Variants of a nanobody designed against TDE_2303

The target was the UPF0102 protein TDE_2303 from Treponema denticola.

Target sequence: MDSLGSKGESRIAEWLTDKDYLILEKNWRTRTGEIDIIALDKTEQTSSGGILVFIEVKTLLKTELSDLDLIINKKKQERIIKTAKHFLANNRKYNKMYIRFDVIVLRSNPFLEQPLEILHLKDAFGDCYD

Starting nanobody, numbered sequentially along the chain: QVQLVESGGGLVQAGGSLRLSCAASGRTSSVKAMAWFRRAPGKEREFVAAINWKSGKTYYTDSVKGRFTISRDHAKNTVSLQMNSLRPEDTAVYYCAAAVYAARTGDAYLSWGQGTRVTVSA

Predicted structure:
């Protein structure tokens, strides 16, 4: 039986396919953290074949969007960025690709067969270069 | 439940061409992506190509870009793989797969064909 979060991630993967994304990984985990979805956004052609996107998925049926900063705080963002660097180290063919960090919020029940309410926050946070 | 049947495999000399075909039947309305994977002797199954069923957008592994072309035919519920400039390292059993999202990993694919063998001789 899928949890609400796991089902939400699956429904988002379907939705991303409708947007011509290719899913590379789901629930990619290292000791530094987990990335919910890693995908190629092929809707904007680059010299390296698209944009590599690291995606955090949240199923927030009744939560005010103003609370999103509390849920995906700076500490969480830093862990996601660090985990993405591990992915790049293990997958060197993407090293020259543009990278984007997105948040996708599912606002509807993923178990129901109804149109999904999705907020896709492209480029929601970035690497704090050091 | 989706049934997939591959055809078109065989023996070909290096530099030659083959066209694989995969017919889908059953409950195909939920299928959003179809793909080809291959398994060489002694190796793990690997991604070859995928196509978004509705849009026709294609994805390829690096080793086949420019040589292989995936296409689909909505009327016949088929996906095809045109394989040109074949090399001995393309020798494998080729599997057709269907899923509710496009992915590079086989775990995402819910339905699989039984495979068709391609042998490329030097």
């Amino acid at each position: 039986m899928d949890s609400l979060g796991s089902k939400g991630e699956s429904r988002i993967a379907e939705w991303l396919t409708d947007k011509d994304y290719l899913i590379l990984e789901k629930n990619w985990r290292t000791r530094t953290g987990e990335i919910d979805i890693i995908a190629l956004d092929k809707t904007e052609q680059t010299s390296s074949g698209g944009i590599l996107v690291f995606i955090e998925v949240k199923t927030l049926l009744k939560t005010e969007l103003s609370d999103l900063d509390l849920i995906i705080n700076k500490k969480k963002q830093e862990r996601i960025i660090k985990t993405a660097k591990h992915f790049l180290a293990n997958n060197r063919k993407y090293n020259k690709m543009y990278i984007r960090f997105d948040v996708i919020v599912l606002r509807s029940n993923p178990f129901l067969e109804q149109p999904l309410e999705i907020l896709h926050l492209k480029d929601a946070f970035g690497d704090c270069y050091d | 439940q989706v049934q997939l049947v591959e055809s078109g495999g065989g023996l070909v000399q290096a530099g030659g061409s083959l066209r694989l075909s995969c017919a889908a039947s059953g409950r195909t309305s939920s299928v959003k992506a179809m793909a080809w994977f291959r398994r060489a002797p002694g190796k793990e199954r690997e991604f070859v190509a995928a196509i978004n069923w509705k849009s026709g957008k294609t994805y390829y592994t690096d080793s086949v870009k420019g040589r292989f072309t995936i296409s689909r035919d909505h009327a016949k519920n088929t996906v095809s793989l045109q394989m040109n400039s074949l090399r001995p390292e393309d020798t494998a059993v080729y599997y057709c797969a269907a899923a509710v999202y496009a992915a590079r990993t086989g775990d995402a694919y819910l339905s699989w064909g039984q495979g068709t063998r391609v042998t490329v001789s030097a």

All structures and outcomes came from predicting and comparing complexes, and none was measured.

Taken alone, the binder swap Lys32→Arg in CDR1 gave a mutant predicted to bind more tightly than the starting design. The start could not be placed reliably on the target, whereas in the mutant Arg32 lay against target Glu14 and formed salt bridges with both Glu14 and Asp18. These two acids sit about a turn apart on a helix, and the broad guanidinium group of arginine probably spanned them better than the single amine of lysine. This mutant became the reference, the best design so far and the basis for further swaps.

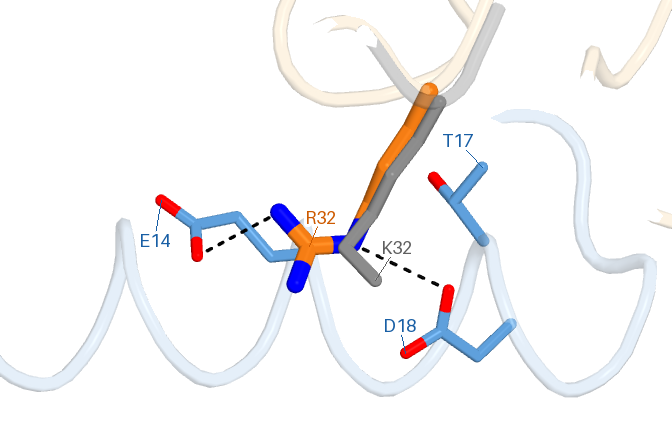
Binder Lys32→Arg beside target Glu14, Thr17 and Asp18, with the old side chain gray, the new one orange and target residues blue. Only one of the repeated predictions is pictured each time, with dashes for its possible hydrogen bonds; the text goes by what most predictions agree on, which may be fewer bonds.

Ser55→Tyr, in CDR2, greatly weakened predicted binding. Binder Ser55 had made a hydrogen bond to Asp20 in a target loop, and with tyrosine no reliable binding mode emerged. Tyrosine also carries a hydroxyl, but at the end of a large ring, presumably too far out to serve the same partner.

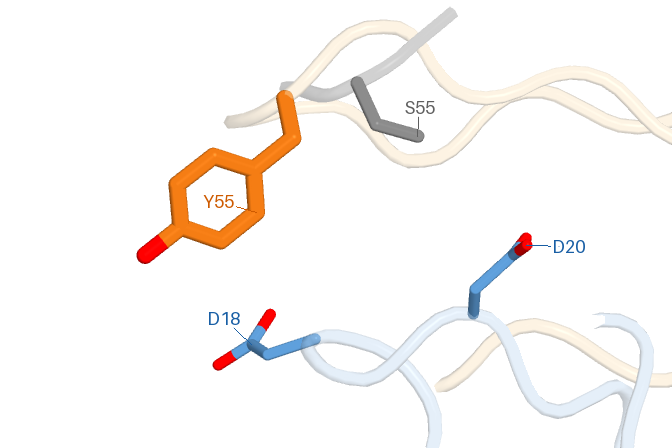
Binder Ser55→Tyr with target Asp18 and Asp20.

The binder bearing Ala103→Lys in CDR3 was predicted to hold the target far less well than the reference. The alanine had rested against Ile23 on a target strand, and the mutant had no dependable placement. A long, charged side chain may have fitted poorly where a methyl group had met a nonpolar neighbour.

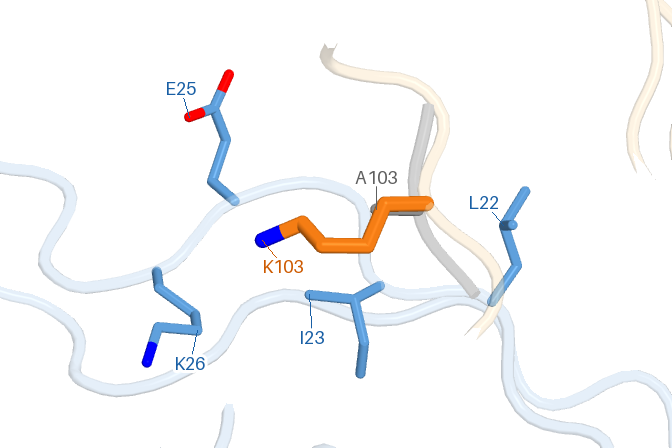
Binder Ala103→Lys, laid onto the reference pose, with target Leu22, Ile23, Glu25 and Lys26.

After Tyr101→Phe in CDR3, the computed affinity was much lower. The tyrosine had packed against target Ala13, Ile23 and Lys26, between helix and strand, and without its hydroxyl the complex became uncertain. The contacts did not explain so large a loss, since the ring remained and no hydrogen bond had been assigned to the hydroxyl.

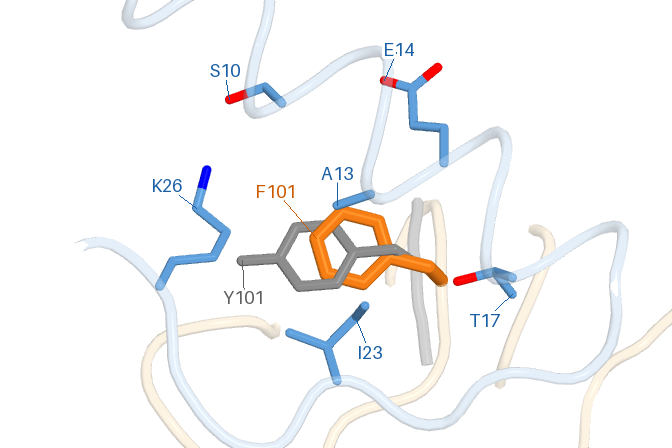
Binder Tyr101→Phe, laid onto the reference pose, with target residues including Ala13, Ile23 and Lys26.

Three swaps were made together: Val31→Ala in CDR1, and Ala103→Ser and Asp107→Ser in CDR3. The predicted outcome was a steep decline, with no settled pose. Of the three original residues, only Ala103 had steadily touched the target, at Ile23. Making that contact polar may have been costly, although indirect effects of the other swaps could not be excluded.

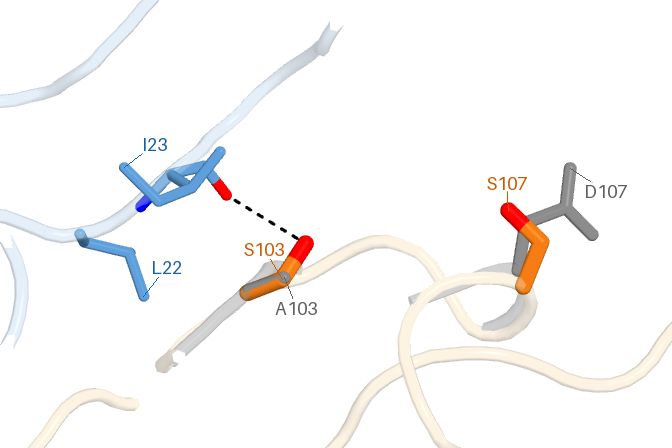
Binder Ala103→Ser and Asp107→Ser with target Leu22 and Ile23.

With Lys57→Tyr in CDR2, the binder was expected to bind about as strongly as the reference. Both side chains lay against target Asp20 and Lys42, and tyrosine added a hydrogen bond to the Lys42 backbone. The extra bond brought no evident benefit, and the swap was not kept.

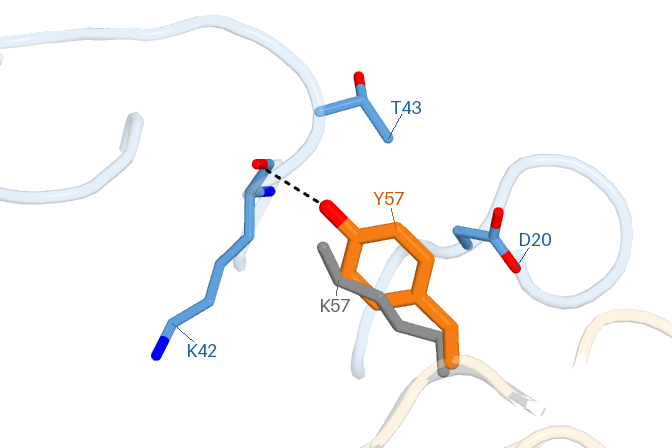
Binder Lys57→Tyr with target Asp20, Lys42 and Thr43.

Taken together, Asn52→Phe and Tyr59→Phe in CDR2 and Arg104→Lys in CDR3 gave a mutant predicted to bind far less tightly. In the reference, binder Asn52 hydrogen-bonded to target Asp20 and the Thr17 backbone, while binder Tyr59 bonded to the backbone of target Asp20 and leaned on Leu22 and Lys42. Binder Arg104 lay across target Leu22 and Leu24 and shared a backbone hydrogen bond with Ile23. The mutant could not be placed with confidence. Loss of the CDR2 hydrogen bonds was a plausible cause, but the three effects were not separable.

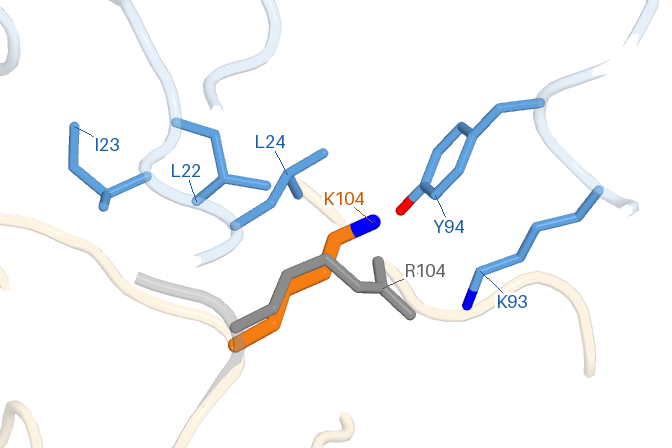
Binder Arg104→Lys, laid onto the reference pose, with target Leu22, Ile23, Leu24, Lys93 and Tyr94.

The CDR3 combination of Val100→Tyr, Ala103→Ser and Arg104→Glu sharply weakened modelled binding. Binder Val100 had touched Glu14 on the target helix, while the other two residues met the strand from Leu22 to Leu24. No convincing complex remained, and the added bulk, added polarity and reversed charge could each have contributed.

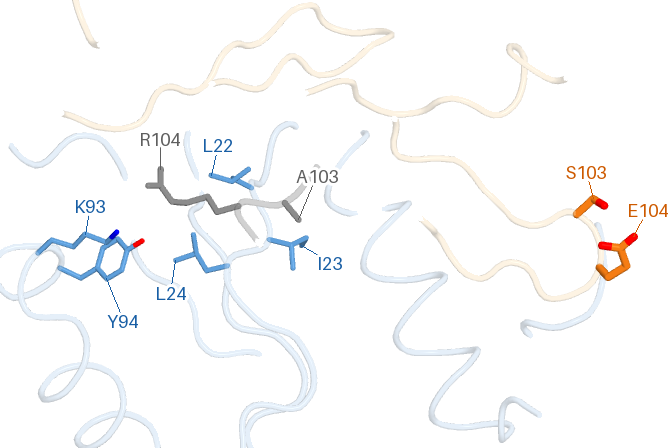
Binder Arg104→Glu and Ala103→Ser, laid onto the reference pose, with target Leu22, Ile23, Leu24, Lys93 and Tyr94.

The binder bearing only Arg104→Glu was predicted to stick far worse than the reference. Arg104 had sat near the like charge of target Lys93, so an acid might have seemed the better partner, yet the mutant lost its defined pose. The long arm of arginine, lying over target Leu22 and Leu24, may have been worth more than any relief from repulsion.

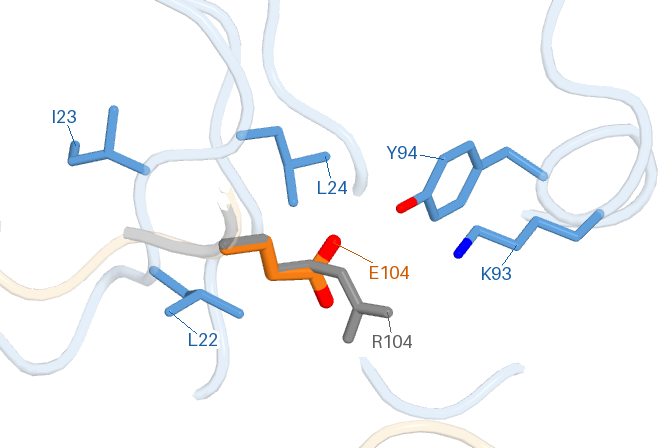
Binder Arg104→Glu with target Leu22, Ile23, Leu24, Lys93 and Tyr94.

After Asn52→Leu in CDR2, the predicted affinity was far lower, and the binder's position was unresolved. Leucine is close to asparagine in size, but its side chain cannot make the hydrogen bonds to target Asp20 and the Thr17 backbone. This suggested a need for polar groups here, which the earlier phenylalanine also lacked.

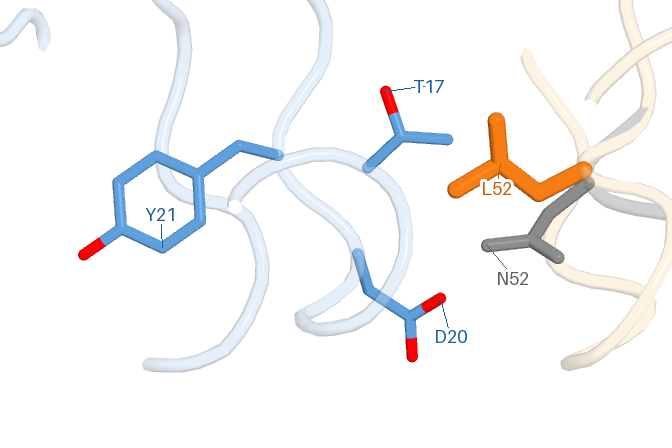
Binder Asn52→Leu, laid onto the reference pose, with target Thr17, Asp20 and Tyr21.

Another mutant combined Ala102→Asp, Ala103→Ser and Arg104→Glu in CDR3. The computed result was a large decline, with no trustworthy pose. The backbone of binder Ala102 had hydrogen-bonded to target Thr17 and to the Ile23 backbone, a close approach that might leave little room for a carboxylate. However, Arg104→Glu had been very damaging by itself, so the cost of the aspartate remained unknown.

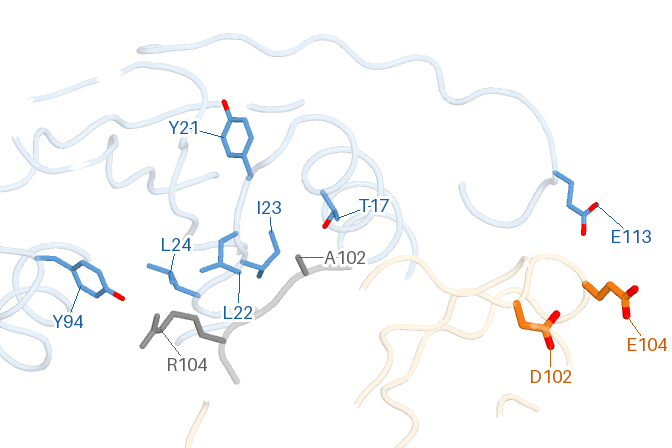
Binder Arg104→Glu and Ala102→Asp, laid onto the reference pose, with target residues including Thr17, Leu22, Ile23 and Leu24.

With Tyr59→Phe, Ala103→Tyr and Arg104→Ser, the binder was expected to bind much less strongly. The swaps removed the CDR2 hydroxyl available to the backbone of target Asp20, put a large ring where alanine had met target Ile23, and shortened the side chain covering target Leu22 and Leu24. No reliable complex was obtained, and no single swap could be blamed.

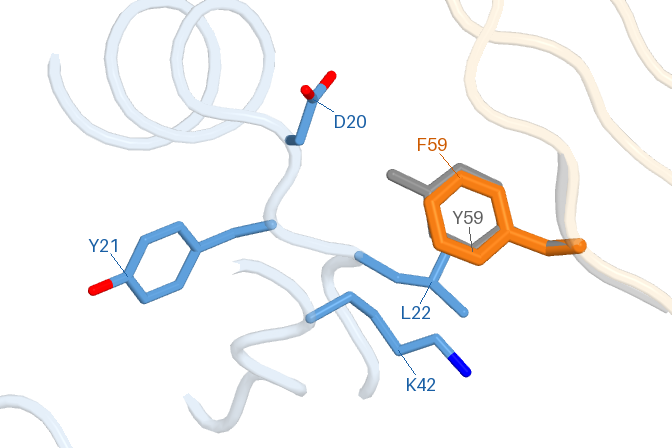
Binder Tyr59→Phe, laid onto the reference pose, with target Asp20, Tyr21, Leu22 and Lys42.

On its own, Lys57→Gln in CDR2 gave a mutant predicted to bind more tightly than the reference. Glutamine touched target Asp20 and Lys42, just as lysine had. Removing a positive charge beside Lys42 may have helped, but tyrosine had also done so without a gain, so neither charge nor contacts fully explained the result. This mutant, carrying Arg32 and Gln57, became the reference.

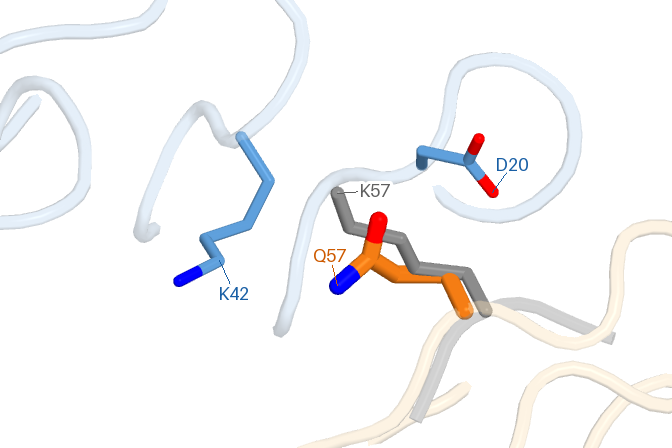
Binder Lys57→Gln with target Asp20 and Lys42.

Val100→Gly in CDR3 left predicted binding about unchanged. Valine had packed against target Glu14, which glycine only grazed, and elsewhere binder Lys65 came near the like charge of target Lys42. The valine contact appeared to be dispensable, but the reference stayed as it was.

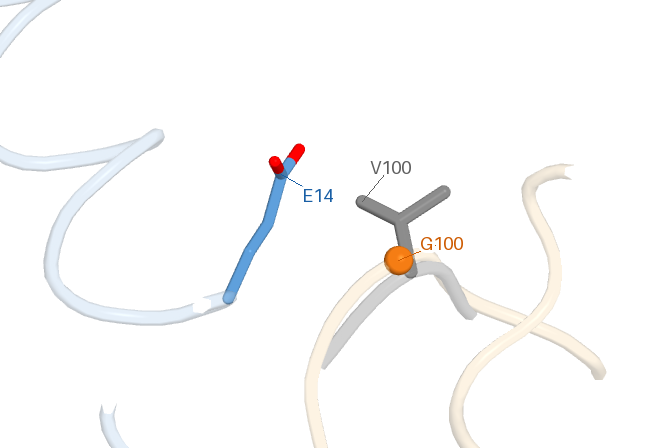
Binder Val100→Gly with target Glu14.

The binder bearing Gln57→Ala, Tyr59→Trp and Val100→Gly was predicted to hold the target better than the reference. Binder Ala57 kept the contact with target Asp20 but gave up Lys42. Binder Trp59 lost the tyrosine's hydrogen bond to the Asp20 backbone and instead packed against that target residue as well as Leu22 and Lys42, while Gly100 again only brushed target Glu14. A broad indole beside a smaller neighbour may have covered this patch better, although neither CDR2 swap was tested alone. All three swaps were kept.

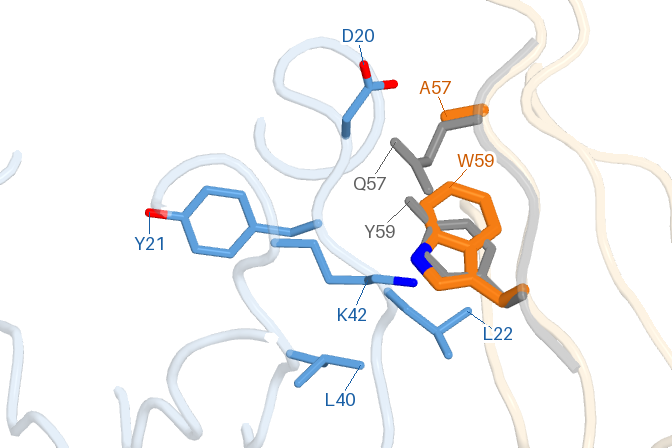
Binder Tyr59→Trp and Gln57→Ala with target Asp20, Tyr21, Leu22, Leu40 and Lys42.

That mutant was the best of the series. It differed from the start by Lys32→Arg, Lys57→Ala, Tyr59→Trp and Val100→Gly, had a confidently modelled interface and was predicted to bind far better.

Final sequence: QVQLVESGGGLVQAGGSLRLSCAASGRTSSVRAMAWFRRAPGKEREFVAAINWKSGATWYTDSVKGRFTISRDHAKNTVSLQMNSLRPEDTAVYYCAAAGYAARTGDAYLSWGQGTRVTVSA

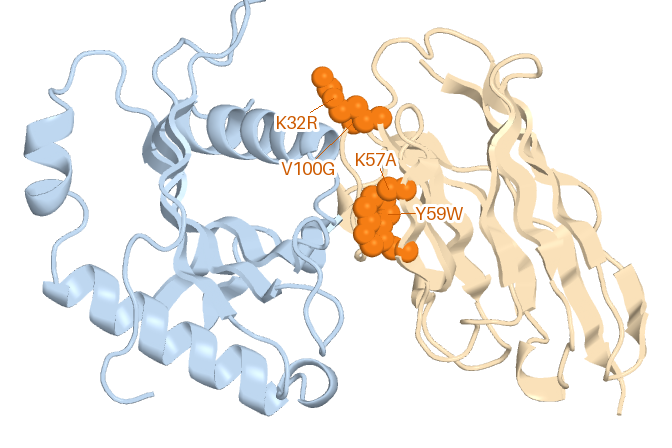
The whole final complex, with the target pale blue, the binder pale orange and side chains that differ from the start as orange spheres.

Overall, the predictions favored a binder that met three adjoining features of the target. At the helix, they favored arginine at binder position 32, pairing with target Glu14 and Asp18. Around the target's Asp20 loop, they favored the small hydrogen-bonding side chains of binder Asn52 and Ser55, with an aromatic residue at 59 over target Leu22 and Lys42, best as tryptophan in the company of Ala57 and Gly100. Along the target strand, they favored keeping binder Tyr101, Ala102, Ala103 and Arg104, a segment that supplied both packing and backbone hydrogen bonds to target Ile23. Binder positions 57 and 100 tolerated variety. The predictions argued against a nonpolar residue at 52, a bulky ring at 55, loss of the hydroxyl at 101, a long charged chain at 103, and an acid at 104, even with target Lys93 nearby.